# Shaping a helical minibinder for Cas2

A binder at this site on the CRISPR-associated endonuclease Cas2, from the Terrabacteria group, faces a mixed surface. It must cover strands rich in hydrophobic side chains while accommodating the polar and charged groups around them.

Target sequence: MGRRRYVVCYDIASPVRWRQVYKIMQGHGEWIQLSVFLCDLDDVERVRLQDLLDAQIHHREDSVCFADLGAVGSRGASSVEFMGRSRGMPQSGPVIF

The starting minibinder has 63 residues and meets the target with two helices: DRYEERAIIYLVAVALYKELLRRLQAEGGGAEDEIREVKRYIRIFERLLREAERKLREVAAAQ

The predicted pose of the binder on its target:
Amino acid sequence: MGRRRYVVCYDIASPVRWRQVYKIMQGHGEWIQLSVFLCDLDDVERVRLQDLLDAQIHHREDSVCFADLGAVGSRGASSVEFMGRSRGMPQSGPVIF
Amino acid sequence: DRYEERAIIYLVAVALYKELLRRLQAEGGGAEDEIREVKRYIRIFERLLREAERKLREVAAAQ
Repeated sequence: MGRRRYVVCYDIASPVRWRQVYKIMQGHGEWIQLSVFLCDLDDVERVRLQDLLDAQIHHREDSVCFADLGAVGSRGASSVEFMGRSRGMPQSGPVIF
Repeated sequence: DRYEERAIIYLVAVALYKELLRRLQAEGGGAEDEIREVKRYIRIFERLLREAERKLREVAAAQ
């Protein structure tokens, strides 16, 4: 089953929650800078990560965004998904790099 | 190659945090601290993007 590449950006209002989110993210991808990770995930891992983050964040104060860069090793379509404070703002469509 | 990937990541991060900023500003009062932090993130990633683009030009010139 193929892996897809995601850029995950987050904005966590609580230092305690921030550290928990960081710990979760370390198990799923490569830390890039500040609150940004690069994650290569198959479908199961993607759902698992979303479940872990959903259980950890404060839905009124925190935001998490996933940008799907496409299949690993390709220049694919991209899409953006938000959860938490910014949820309900999907951005989808092909982006060729 | 590594700088090309970094530039893409930073560009995506800038775009995502700008969208978050737009959402926070549309909500009205009560988000001032978050707006300030998101603006700071945008500035940092814009700087990182410029640095990555400069490195890409340097590598290309050395070829």

Every effect on binding described here is a computed judgment of a predicted interface, so neither structures nor outcomes are measured. Each design mutates the working design, the best binder so far, and is compared with it.

## Along both helices

Problem: What does E5->I/E34->F, one mutation in each helix, do to the starting design?

Solution: Predicted affinity decreases. Binder E5 forms a salt bridge with target R5, while binder E34 lies near the like charge of target D11. With both replaced, the model cannot place the binder reliably. Losing the bridge may outweigh any relief from repulsion, but the two effects cannot be separated.

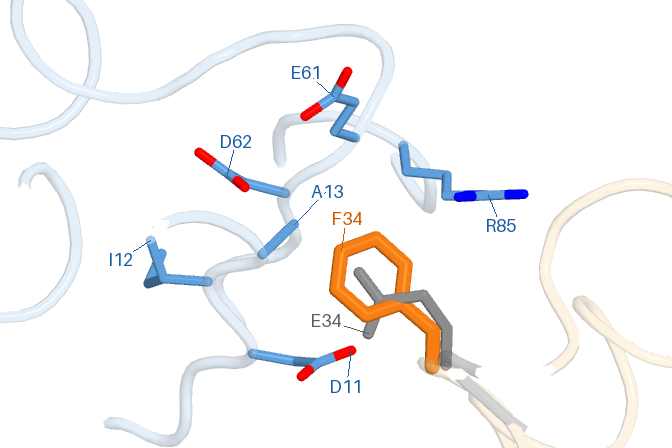
E34->F is overlaid on the earlier pose near target D11, E61 and R85, with the old side chain gray, the new one orange and target residues blue. These views use one predicted model apiece and draw its polar contacts as dashes; only those that persist from model to model count as bonds in the text.

Problem: How does E19->L, in helix 1, fare?

Solution: The design is predicted to bind worse. Binder E19 rests against target F82, which might seem to suit leucine, yet the variant has no dependable pose. That contact does not explain the loss.

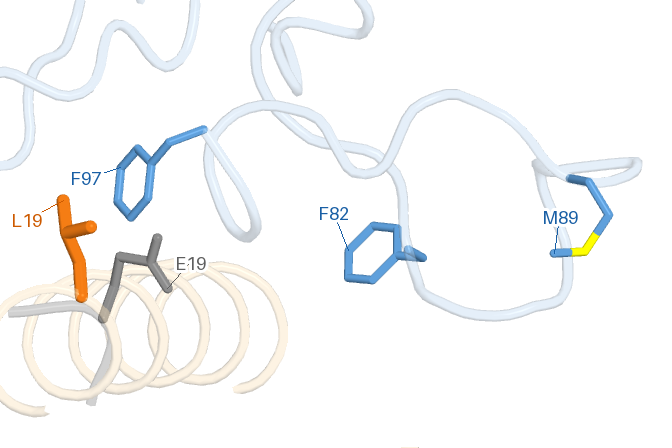
E19->L is shown with target F82, M89 and F97.

Problem: What follows from I9->D in helix 1?

Solution: This mutation is expected to hurt. Binder I9 nestles among target V7, I32 and L38, and with aspartate the binding mode becomes uncertain. Burying a charge among hydrocarbons is probably too costly.

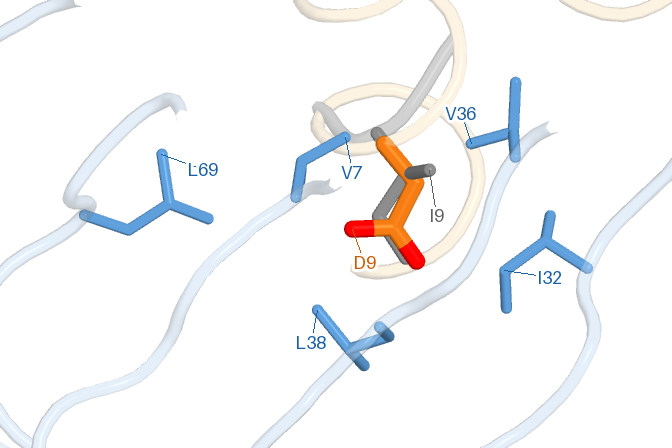
I9->D is overlaid on the earlier pose beside target V7, I32 and L38.

Problem: What is the effect of Y17->L, further along that helix?

Solution: By the model, binding is less likely. Binder Y17 lies against target C9 and Y10 and hydrogen bonds to the backbone of target Y10 and S35. Leucine has neither ring nor hydroxyl, which may be why no clear pose emerges.

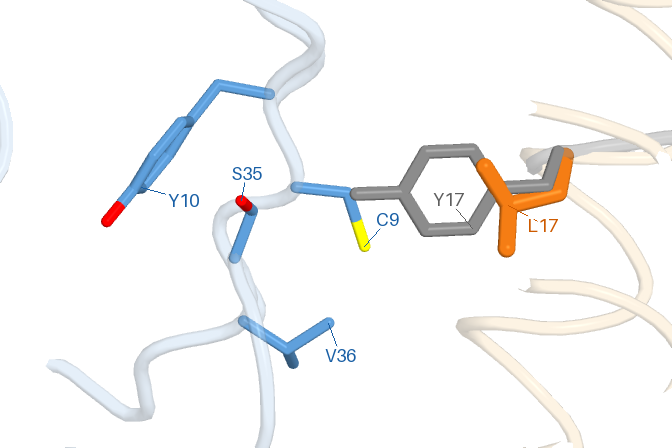
Y17->L is laid onto the earlier pose with target C9, Y10 and S35.

Problem: How does helix 2 respond to L48->E?

Solution: Predicted affinity falls. Binder L48 leans on target Q33, whereas the glutamate variant cannot be positioned with confidence. Glutamine has a polar tip, but its methylene groups may be better served by a nonpolar neighbor.

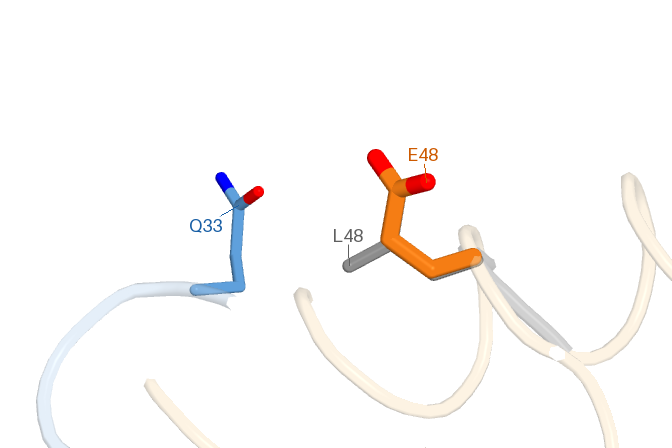
L48->E appears on the earlier pose next to target Q33.

Problem: Back in helix 1, what does L20->H do?

Solution: Weaker binding is predicted. Binder L20 touches target D11 and S63. Histidine could in principle hydrogen bond to either, but the model finds no convincing arrangement, suggesting that leucine's shape matters more than matching polarity.

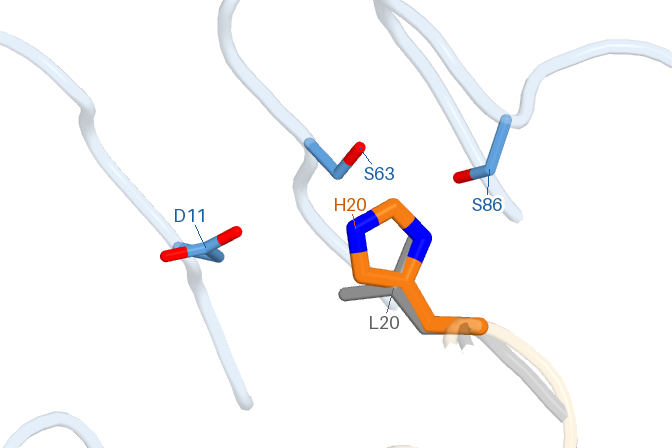
L20->H is superimposed on the earlier pose near target D11 and S63.

## Helix 2 near target D11

Problem: What comes of the charge reversal E34->K?

Solution: Predicted affinity is about unchanged, so the starting design stays. Lysine turns the like-charge pairing with target D11 into a salt bridge and hydrogen bonds to the backbone of target E61. It also approaches the positive target R85, which may cancel the benefit.

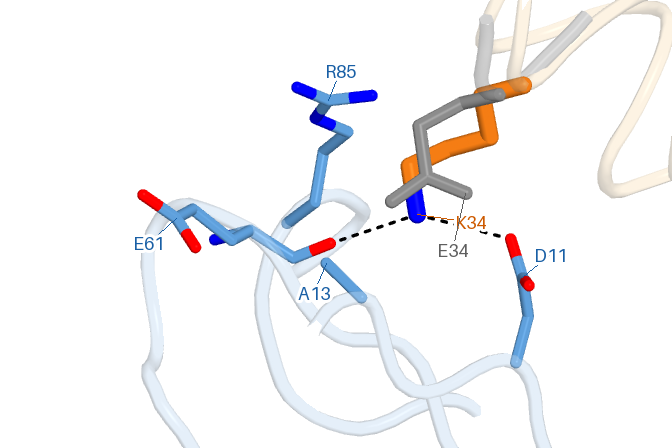
E34->K is shown among target D11, E61 and R85.

Problem: And what of E37->R, a reversal one turn along?

Solution: This design is predicted to bind far better and becomes the working design. Binder E37 has no stable contact, but arginine forms a salt bridge with target D11 and packs against target A13. Binder E34 now pairs with target R85 instead of crowding target D11, and binder Y41 trades packing on target L34 for target D11. The gain plausibly comes from giving both target charges an opposite partner.

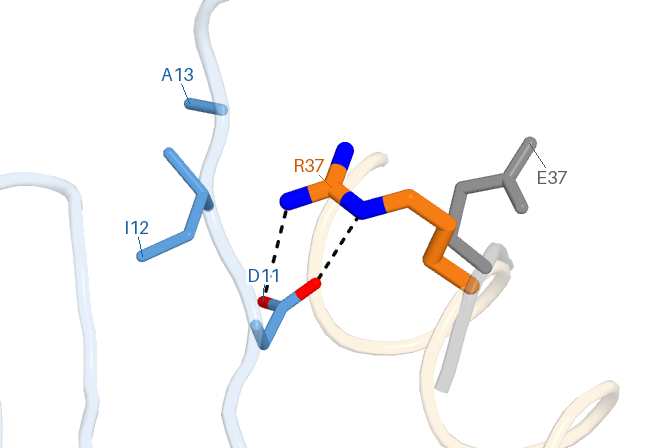
E37->R is shown beside target D11, I12 and A13.

## Around target residues 32 to 36

Problem: What happens with R6->L/L11->R in helix 1?

Solution: Predicted affinity increases, and both mutations join the working design. Neither original residue holds a steady contact. Afterward, binder L6 grazes target I32, while binder R11 and A15 lie against target F97. The added packing may help, though neither mutation can be credited alone.

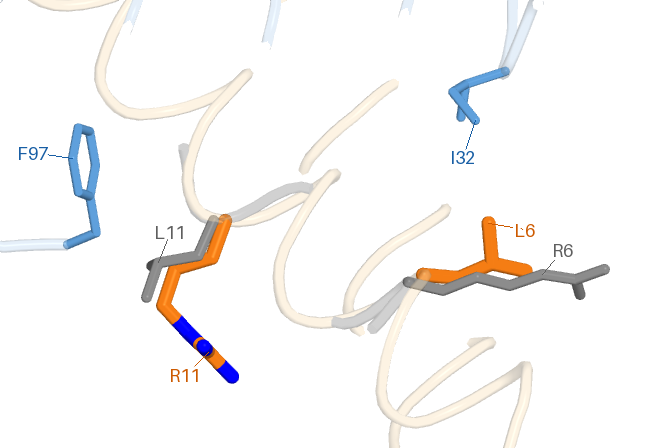
R6->L/L11->R is shown with target I32 and F97.

Problem: How does the binder take Y10->N in helix 1?

Solution: It is predicted to bind worse. The binder's tyrosine covers target I32, whereas asparagine makes no lasting contact, probably being too short and polar to cover that surface.

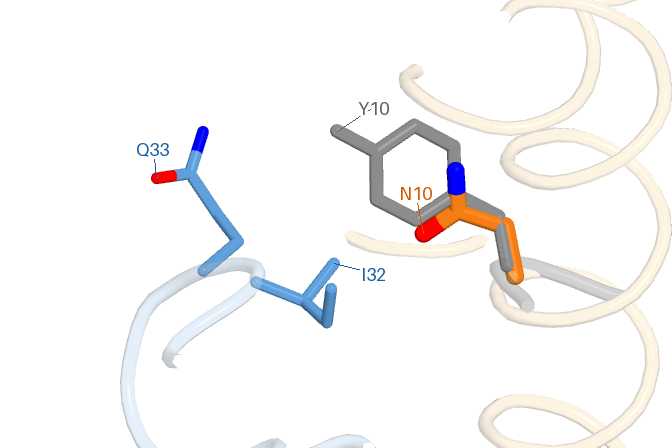
Y10->N is drawn alongside target I32 and Q33.

Problem: What does I44->R do in helix 2?

Solution: Expected binding stays about the same, and the mutation is not kept. Both side chains pack against target L34, arginine presumably using its hydrocarbon stem. Binder Y10 also gains contact with target Q33, and binder V12 with target L69, without evident benefit.

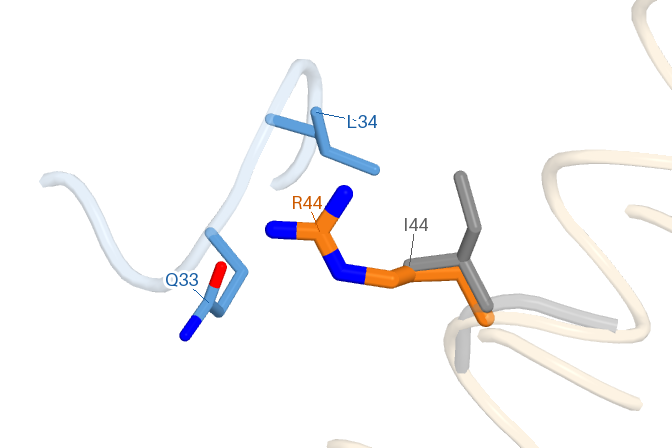
I44->R is shown next to target Q33 and L34.

## The strands and loops around target C9

Problem: What is the result of Y17->A/E27->K, both in helix 1?

Solution: The model makes binding far less likely. Alanine removes the ring that meets target C9 and Y10, along with its backbone hydrogen bond, while lysine puts a positive charge where binder E27 pairs with target R85. No trustworthy pose remains. Either mutation could contribute, although Y17->L already suggests that the tyrosine matters.

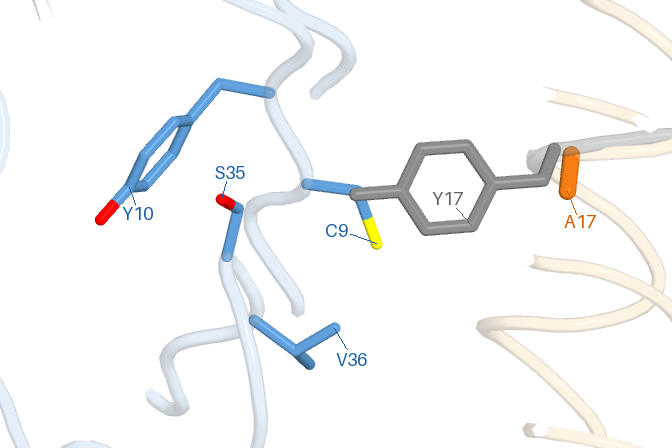
Y17->A is shown with target C9, Y10, S35 and V36.

Problem: How does E34->R in helix 2 compare with the working design?

Solution: It is expected to help, and it is carried forward. Binder E34 gives up its salt bridge with target R85. Arginine instead hydrogen bonds to target S63 and the backbone of target R60 and D62, and lies along target R60 and E61. The pose shifts: binder R11, V12 and A15 leave target F97, while binder I8, V12 and L16 gain target M83, L69 and P94, respectively.

Arginine's branched tip can donate hydrogen bonds in several directions, which may suit this loop better than lysine does. The comparison is imperfect, because the lysine design lacks binder R37 and the other retained mutations.

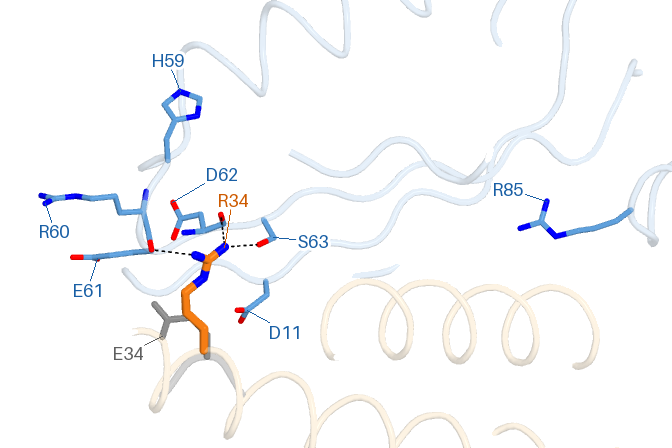
E34->R is shown with target R60, E61, D62, S63 and R85.

Problem: What does the larger side chain of A13->L bring to helix 1?

Solution: Predicted affinity drops sharply. Binder A13 touches target V36, and leucine reaches target V7 and C9 as well. Although new hydrogen bonds appear elsewhere, binder I8, I9 and V12 lose their respective contacts with target M83, I32 and V7. The extra bulk may wedge the helix away from the strands.

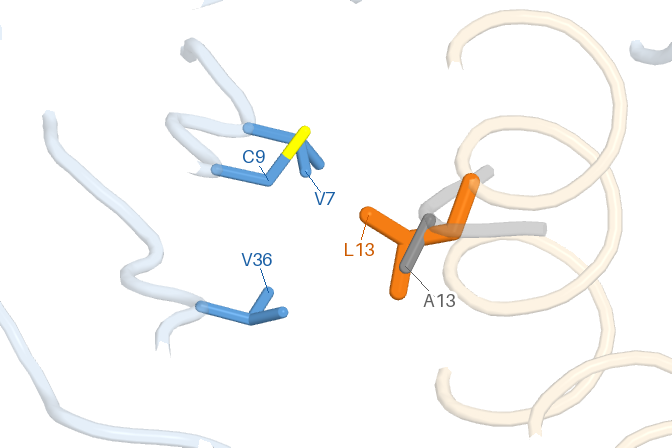
A13->L is drawn against target V7, C9 and V36.

## The target-facing side of helix 1

Problem: How does Y10->M/R23->Y turn out?

Solution: The design is predicted to bind far worse. Binder Y10 contacts target I32 and Q33, but methionine only brushes the former. Binder R23 rests on target I96, while its replacement finds no steady partner. Binder L20 also loses target I96, and binder F45 loses target Q33. Packing thins at both sites, so the blame cannot be assigned to one mutation.

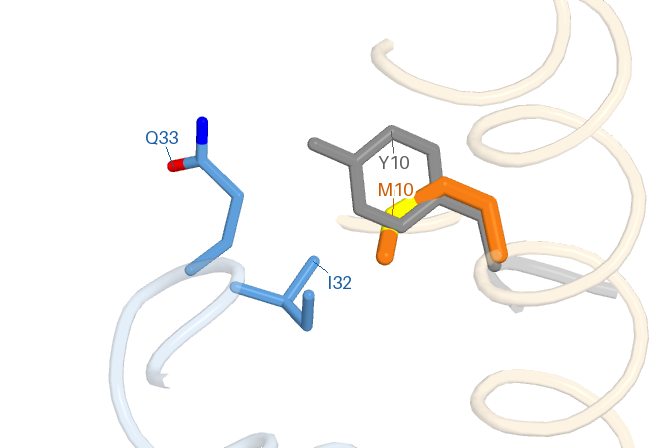
Y10->M is shown beside target I32 and Q33.

Problem: What does I9->D do in the current working design?

Solution: A large decrease in affinity is predicted. Binder I9 here sits against target I32 and L38, and aspartate again leaves the placement unresolved. The retained mutations apparently cannot offset a charge in this hydrophobic patch.

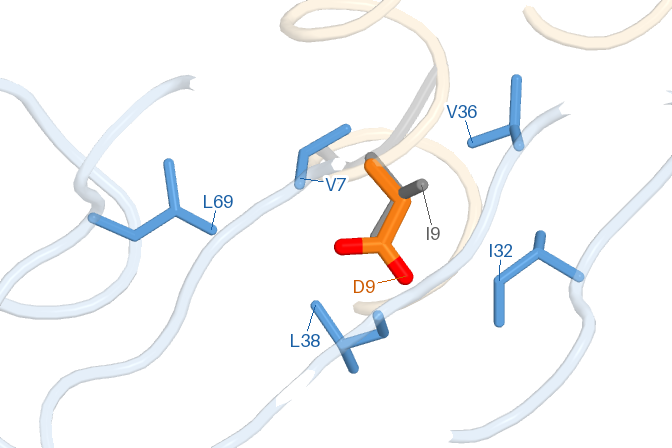
I9->D is overlaid on the earlier pose near target V7, I32 and L38.

Problem: What comes of L16->V/D33->E, a conservative mutation in each helix?

Solution: Predicted binding is essentially level, and neither mutation is kept. Binder L16 contacts target C9, C65, F66, A67 and P94, of which valine retains only the cysteines. Binder position 33 has no steady contact with either side chain. Some packing elsewhere also disappears, so the contacts do not explain why the result holds.

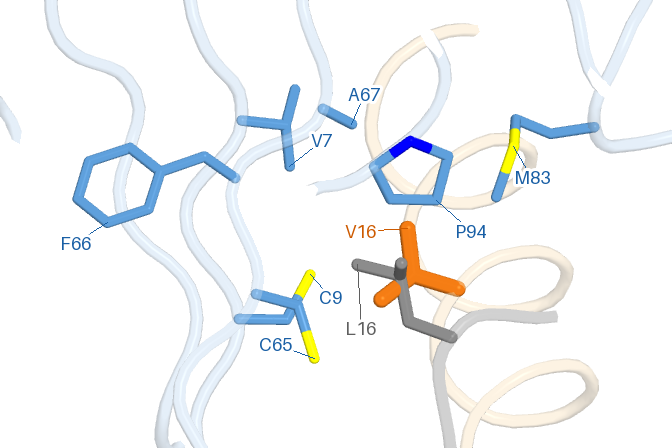
L16->V is shown among target C9, C65, F66, A67 and P94.

Problem: What is the effect of V12->L, which adds one carbon?

Solution: The mutation is expected to hurt. Binder V12 touches target V7 and L69, but leucine keeps only the latter. Binder A13 also loses target V36, and binder L16 loses target F66. As at binder position 13, a larger residue seems to disturb the fit of its neighbors.

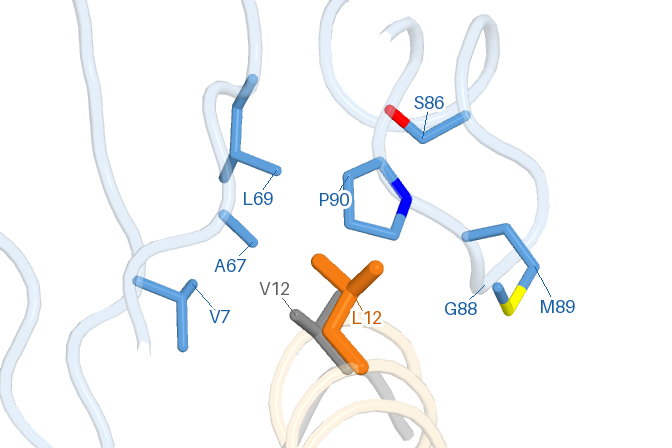
V12->L is shown with target V7, A67 and L69.

## The interface as a whole

The best design overall carries R6->L/L11->R/E34->R/E37->R. It is predicted to bind far better than the start, and its interface is modelled with confidence.

Final sequence: DRYEELAIIYRVAVALYKELLRRLQAEGGGAEDRIRRVKRYIRIFERLLREAERKLREVAAAQ

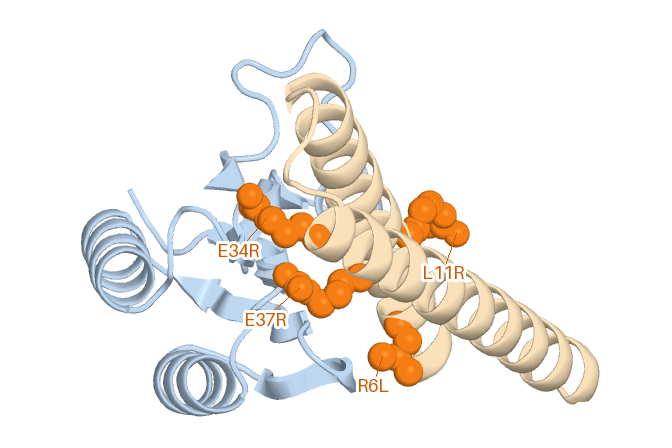
The final complex shows the target in pale blue and the binder in pale orange, with side chains that differ from the start as orange spheres.

The predictions favor a closely fitted, largely hydrophobic face on helix 1. Binder I9 covers target I32 and L38, compact residues suit binder positions 12 and 13, and leucine is preferred to histidine at 20. Tyrosine is favored at binder position 10 for packing, and at 17 for packing plus a backbone hydrogen bond. Binder position 16 appears to accept leucine or valine, while 19 prefers glutamate to leucine for unclear reasons.

On helix 2, the predictions favor arginine at 37 to pair with target D11, and arginine at 34 to hydrogen bond with the target loop around R60. Binder I44, F45 and L48 supply packing across target Q33, L34 and V36, with position 44 also tolerating arginine.

The computed results argue against acidic residues at binder positions 9 and 48, extra bulk at 12 and 13, and loss of the tyrosines at 10 and 17. A new contact is best judged together with what it displaces and which charges lie nearby.